The target was an HTH luxR-type domain-containing protein from the Klebsiella/Raoultella group.

Target sequence: MHCYFISDNKFILSAVQELPRYTEGEYIFLCATNPIYREIQPLCEDIVVVAVQDRELRRRILHVPAMNSCRVIILVNIRRVSLRGLSRTFPWVFSEKMSLNTLSRILRLATRLPVIRNKVTERETLLFDYLCRGYSFTKMGRKMNLSAKYLYSLKRTTLVKYGLPEYGCTGIQVCRDIIGMRPGKNQ

Starting minibinder sequence: GKSIIEEIDDLDEEQLKEMASETLKIIKSQMRRYKKRGGKDKKILKLIIKLIKILIKILEKIAER

Predicted complex (target, then binder):
């Protein structure tokens, strides 16, 4: 089992080198601006920690096909540092500002869990694309032929499904990134 | 989208050296995994070959400077 750390923040990449090793696999540290991340092909048992602040780069990294098949942990600027209410499905989302001790506990827990993914519907995909474009619920309701009340409920239910309620714009953007992850294909 | 080879052309010397170092570490790591799996996992072997080709391109670019 390998653990990949991909970040555009050199302080994070330096800090995570101090993490204790809990597996017989290796820790691999990658600068996210280095395009080699496209070619790493992590196995299903591997862990990939994505701590990328550049939104478009984060989305490109998460959408590498192999990412959908491994244990992905996303670190972003939110306040979540607690394991309370941890999702049963990957990817996981936590604060980029958590302590190394907390991150170490999260990695240990991740090694013990199977890769389980939420099913993604076309409505969820379209809704979160529209939300990231800044569309009102009225406009989305017209475009999707659905009530604004239903769309508001769908947004809330979907954010809860991914462990991202109450994180504002960041939560919506990360949720869109996760929803866009596709099953990997062998090349 | 740009191919990885095209992206290499846009990198400065410091970035190329960093990318070469990271690529070599990944190759070494995958070689160890390949051996641990009995030297039979063709998917890992194909990945190693691809990474070596990429490393060669990076080193060729460095050598041009």
């Amino acid at each position: 089992m390998h653990c990949y750390f991909i970040s555009d923040n050199k302080f994070i990449l330096s800090a995570v080198q101090e993490l204790p090793r809990y597996t017989e696999g290796e820790y691999i540290f990658l600068c996210a601006t280095n395009p080699i991340y496209r070619e790493i092909q992590p196995l299903c048992e591997d862990i990939v920690v994505v701590a990328v602040q550049d939104r478009e780069l984060r989305r490109r990294i998460l959408h590498v096909p192999a990412m959908n098949s491994c244990r992905v942990i996303i670190l972003v600027n939110i306040r979540r540092v607690s394991l309370r209410g941890l999702s049963r499905t990957f990817p996981w989302v936590f604060s980029e500002k958590m302590s190394l001790n907390t991150l170490s506990r999260i990695l240990r827990l991740a090694t013990r869990l199977p890769v389980i993914r939420n099913k993604v519907t076309e409505r969820e995909t379209l809704l979160f694309d529209y939300l990231c474009r800044g569309y009102s619920f009225t406009k989305m309701g017209r475009k999707m032929n659905l009530s604004a009340k239903y769309l508001y409920s769908l947004k809330r239910t979907t954010l809860v499904k991914y462990g991202l309620p109450e994180y504002g714009c960041t939560g919506i953007q990360v949720c869109r990134d996760i929803i866009g992850m596709r099953p990997g294909k062998n090349q | 989208g740009k191919s990885i080879i095209e992206e290499i052309d846009d990198l400065d010397e410091e970035q190329l050296k960093e990318m070469a170092s990271e690529t070599l570490k990944i190759i070494k790591s995958q070689m160890r995994r390949y051996k641990k799996r009995g030297g039979k996992d063709k998917k890992i072997l194909k990945l190693i070959i691809k990474l070596i080709k990429i490393l060669i391109k990076i080193l060729e670019k460095i050598a041009e400077r």

All structures and binding effects described here were computed rather than measured.

In the first trial, the binder change Ile54→Leu was predicted to be beneficial for binding. From the binder's third helix, isoleucine had rested against the target's Ile36 and Glu39, whereas leucine packed only on Glu39. Elsewhere, binder Glu7 gained packing against target Arg38 and binder Glu18 a hydrogen bond to target Asn34, while binder Ile4 and Leu51 lost contact with target Ile36. Since leucine differs from isoleucine only in its branching, the benefit may have come from a resettling of the wider interface. This design became the template, the running best on which further changes were made.

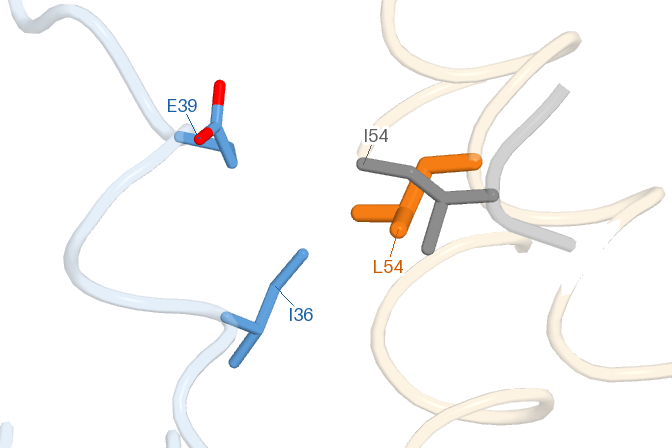
Ile54→Leu beside target Ile36 and Glu39, with the old side chain in gray, the new one in orange and target residues in blue. Dashes in these pictures mark polar contacts in a single prediction; the text goes by what most predictions agree on, which may be fewer bonds.

The second trial paired Ser29→Tyr with Lys50→Ser, and predicted that the target would be held far more weakly should both be adopted. Ser29, in the binder's second helix, had hydrogen-bonded to target His2 and Glu26; tyrosine lay against Glu26 and Ile28 instead. In the third helix, the short serine scarcely reached target Glu39, with which Lys50 had formed a salt bridge. The added bulk, the lost charge pair or both could have been responsible. The template was retained.

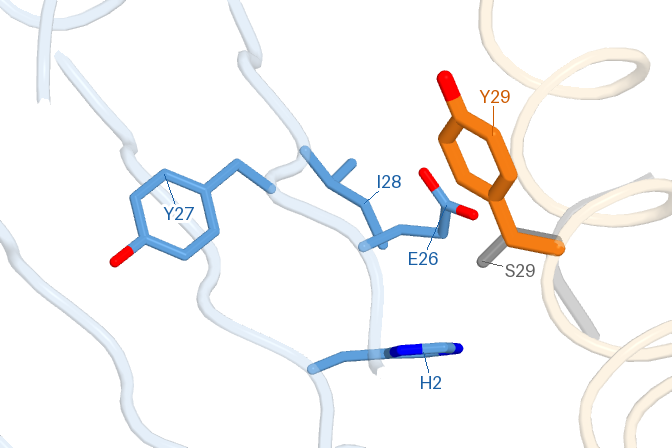
Ser29→Tyr with target His2, Glu26, Tyr27 and Ile28.

Bearing Gln30→Lys and Leu47→His in the third trial, the binder was predicted to bind more strongly. In the second helix, position 30 exchanged a hydrogen bond to target Tyr4 for bonds to the backbone of Ile40 and Gln41. In the third, histidine preserved leucine's packing on those same target residues and added a hydrogen bond to the backbone of Glu39. Both new side chains can donate to carbonyl oxygens, which are often left available where a helix ends, as the target's did here. Neither could be credited separately, and both entered the template.

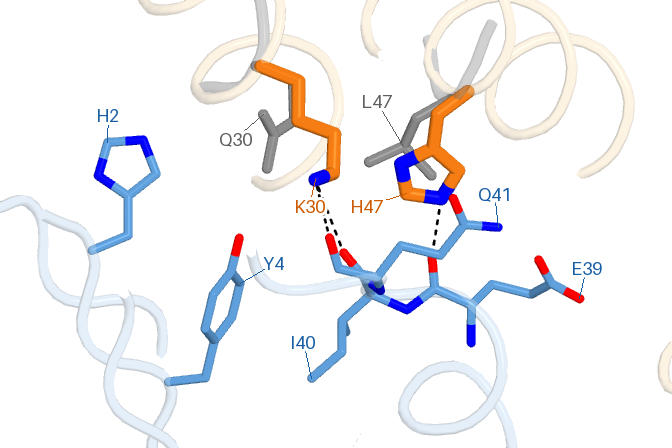
Gln30→Lys and Leu47→His with target His2, Tyr4, Glu39, Ile40 and Gln41.

For predicted binding, Gln15→Lys in the fourth trial was about neutral. Glutamine, early in the second helix, had only grazed target Thr33 and Asn34, while lysine hydrogen-bonded to both and packed on Thr33. Binder Leu11, however, lost its contact with target Pro35. Surface hydrogen bonds compete with water and may have repaid little here. The change was not kept.

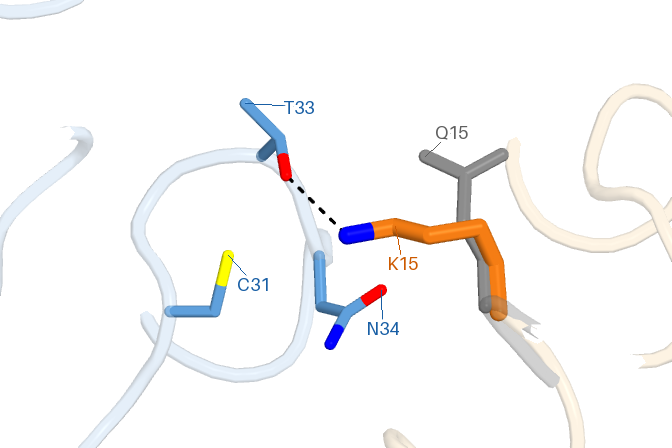
Gln15→Lys with target Cys31, Thr33 and Asn34.

Were Glu18→Lys adopted, the fifth trial predicted, the target would be held about equally tightly. This charge reversal in the second helix replaced a hydrogen bond to target Asn34 with packing on Cys31, and binder Leu11 again parted from target Pro35. The bond made by Glu18 thus appeared dispensable, and the template stood.

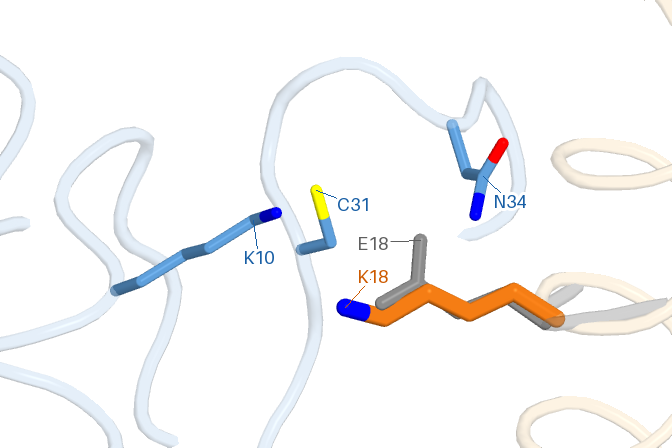
Glu18→Lys with target Lys10, Cys31 and Asn34.

Carrying Lys30→Arg and Leu54→Ile in the sixth trial, the binder was computed to bind much less strongly. Arginine kept the bond to the backbone of target Gln41 but not that to Ile40. Isoleucine packed on target Glu39, which leucine by now only brushed, and binder Arg37 lost its salt bridge to target Glu45. Arginine's broad, flat tip may have fitted the backbone less well than lysine's compact one, but the pair also undid the first trial's favorable change. Neither was carried forward.

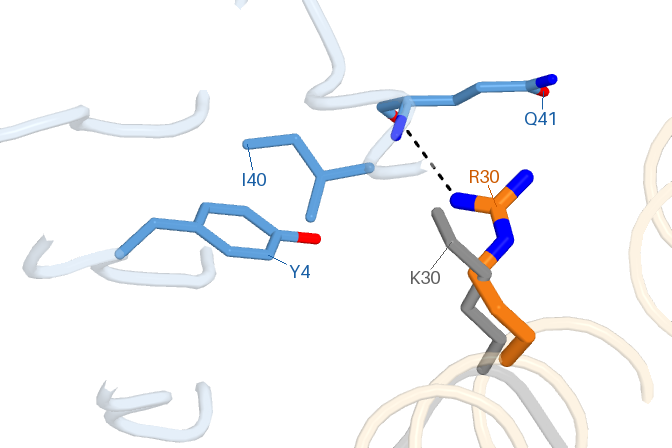
Lys30→Arg with target Tyr4, Ile40 and Gln41.

In the seventh trial, Glu18→Met with Lys50→His was roughly neutral for modelled binding. Methionine gave up the bond to target Asn34 and leaned on Cys31, much as lysine had. Histidine replaced the salt bridge to target Glu39 with a hydrogen bond, suggesting that a polar partner could suffice there. The template was unchanged.

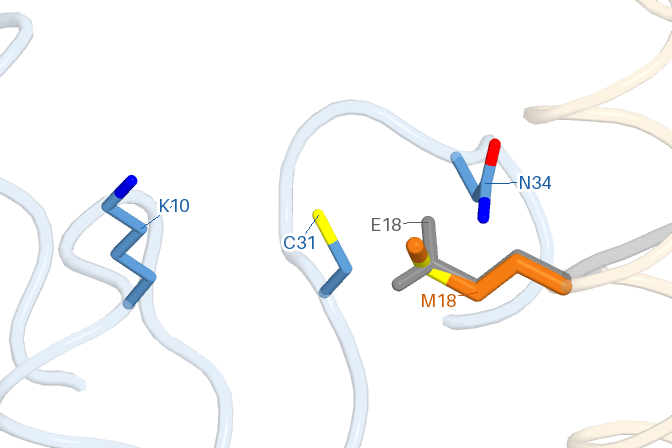
Glu18→Met with target Lys10, Cys31 and Asn34.

Should Ile26→Phe be adopted, the target was expected to be held more weakly, according to the eighth trial. From the middle of the second helix, isoleucine had packed on target Leu30 and Ile36. The ring left these for Tyr4, Ile28 and Ile40, while binder Ile4 lost contact with target Arg38 and Glu39. Both side chains are hydrophobic, so the patch probably preferred the smaller, branched shape. Ile26 stayed.

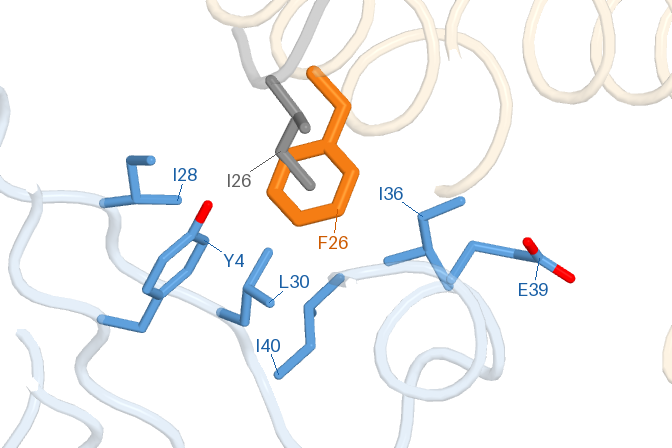
Ile26→Phe with target Tyr4, Ile28, Leu30, Ile36 and Ile40.

With Glu22→Phe and Leu54→Glu in the ninth trial, the binder was predicted to bind far less strongly. No reliable bound arrangement emerged, so new contacts could not be assigned. In the template, Glu22 of the second helix had packed on target Leu30 and Ile36 and hydrogen-bonded to Asn34 and the backbone of Cys31. Phenylalanine's side chain could not supply those bonds, and glutamate at binder position 54 might have been repelled by target Glu39. Both changes were dropped.

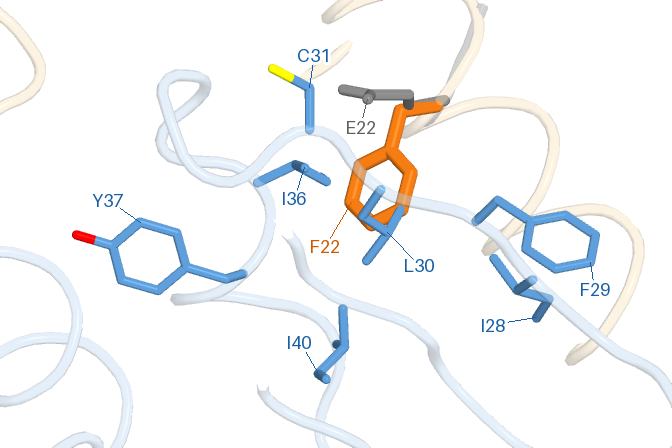
Glu22→Phe, laid onto the template's pose, with target residues including Leu30, Cys31 and Ile36.

The tenth trial's combination, Met19→Phe and His47→Leu, was strongly detrimental to predicted binding. In the second helix, phenylalanine covered the same target residues as methionine: Asn34, Pro35 and Ile36. Leucine still touched target Gln41 but lacked histidine's packing on Ile40 and its bond to the Glu39 backbone. Those losses offered one explanation and the rigid ring another, as contacts were also made and broken elsewhere. The template kept Met19 and His47.

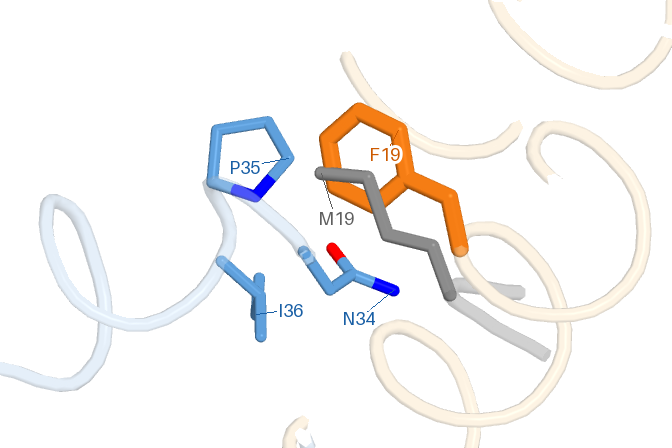
Met19→Phe with target Asn34, Pro35 and Ile36.

The eleventh trial tested Arg32→Lys, with which the target was expected to be held about as tightly as before. Lysine maintained the salt bridge from the second helix to target Glu26 and packed against it, although binder Ser29 lost its bond to that residue. Either positive side chain seemed adequate, and arginine remained.

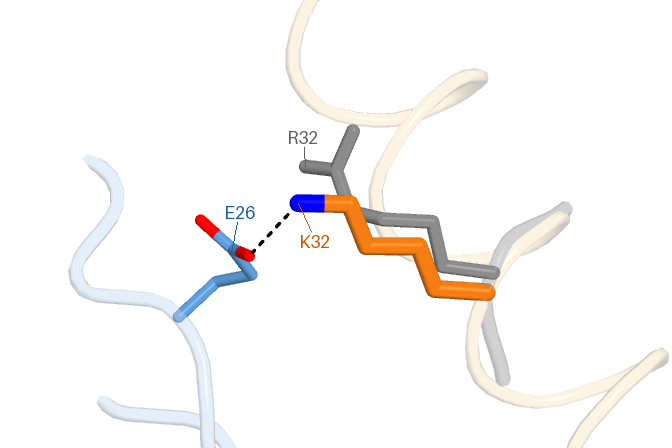
Arg32→Lys with target Glu26.

Bearing Gln15→Leu in the twelfth trial, the binder was modelled as binding less strongly. Like glutamine, leucine hardly met target Thr33 and Asn34. Binder Glu18 lost its bond to Asn34, but earlier variants had shed that bond without penalty, so the contacts did not explain the result. The change was discarded.

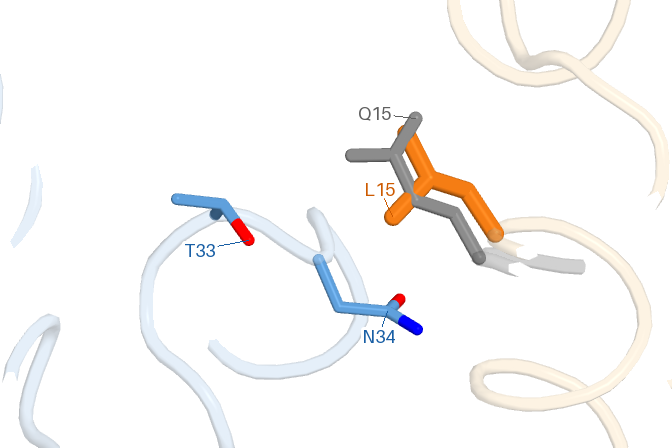
Gln15→Leu with target Thr33 and Asn34.

For computed binding, Gln15→Asn in the thirteenth trial was essentially neutral. The shorter amide only skimmed target Asn34, and other contacts were undisturbed. Set beside lysine and leucine, it suggested that polarity mattered more than length at this peripheral position. The template kept glutamine.

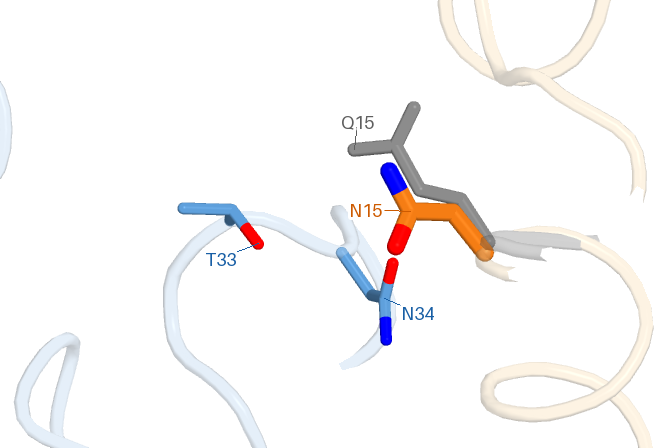
Gln15→Asn with target Thr33 and Asn34.

Were Ser29→Ala adopted, the fourteenth trial predicted, the target would be held more tightly. Serine had hydrogen-bonded to target His2 and Glu26; alanine bonded to His2 through its own backbone and packed on Glu26. Alanine favors helices and has no hydroxyl to strip of water, which may have outweighed the lost side-chain bonding without introducing tyrosine's bulk. Ala29 joined the template.

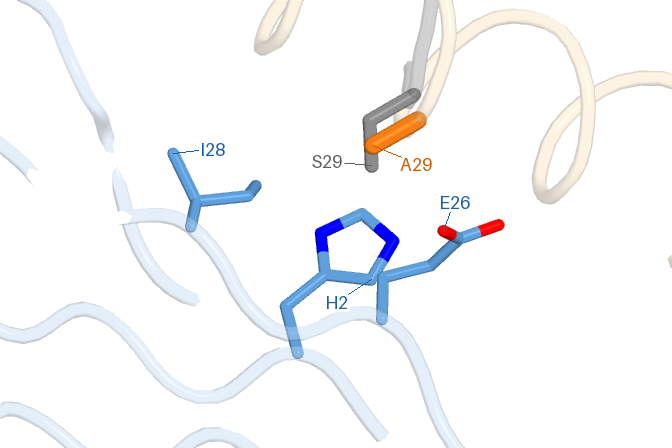
Ser29→Ala with target His2, Glu26 and Ile28.

Carrying Arg32→Asn in the fifteenth trial, the binder was predicted to bind with nearly unchanged strength. A hydrogen bond to target Glu26 replaced the salt bridge and packing, and binder Ala29 gained packing on target His2. A positive charge therefore seemed optional at binder position 32. The template was left as it was.

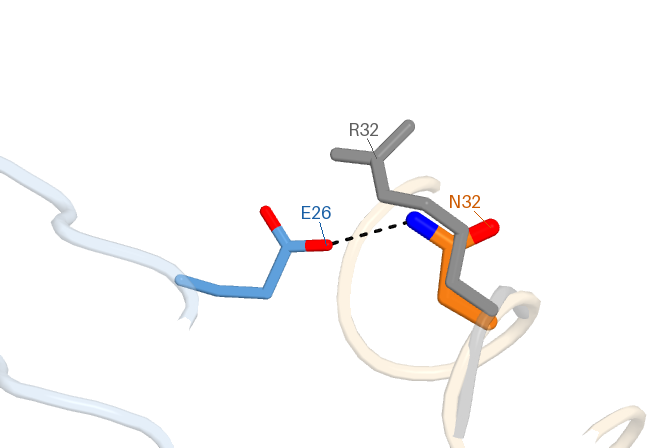
Arg32→Asn with target Glu26.

The best design overall was that of the fourteenth trial. It combined Ser29→Ala, Gln30→Lys, Leu47→His and Ile54→Leu, had a confidently modelled interface, and was predicted to bind far better than the starting minibinder.

Final sequence: GKSIIEEIDDLDEEQLKEMASETLKIIKAKMRRYKKRGGKDKKILKHIIKLIKLLIKILEKIAER

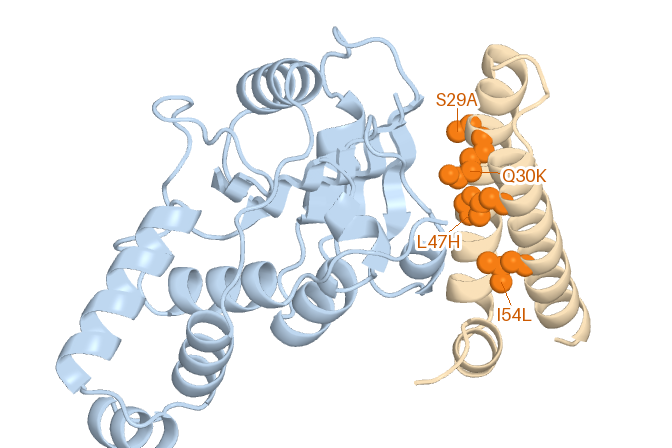
The final complex, with the target in pale blue, the binder in pale orange and the side chains that differ from the start as orange spheres.

The predictions favored a binder whose second helix carried most of the interface. Its Met19, Thr23 and Ile26 gathered around target Ile36, with Ile26 also reaching Leu30, and its Glu22 combined packing with hydrogen bonds to target Cys31 and Asn34. They favored a small alanine at binder position 29, leucine at 54, and the donors Lys30 and His47, taken together, facing the target backbone from Glu39 to Gln41. Binder Glu7, Arg33 and Arg37 formed salt bridges with target Arg38, Asp46 and Glu45 respectively, though none was varied.

At the margins, the predictions accepted several polar side chains at binder positions 15 and 32, varied chemistry at 18, and lysine or histidine at 50 as a partner for target Glu39. They argued against phenylalanine at binder position 26 and leucine at 15. Aromatic rings at 19, 22 and 29, arginine at 30, serine at 50 and glutamate at 54 also warranted caution, although each was tried only alongside another change.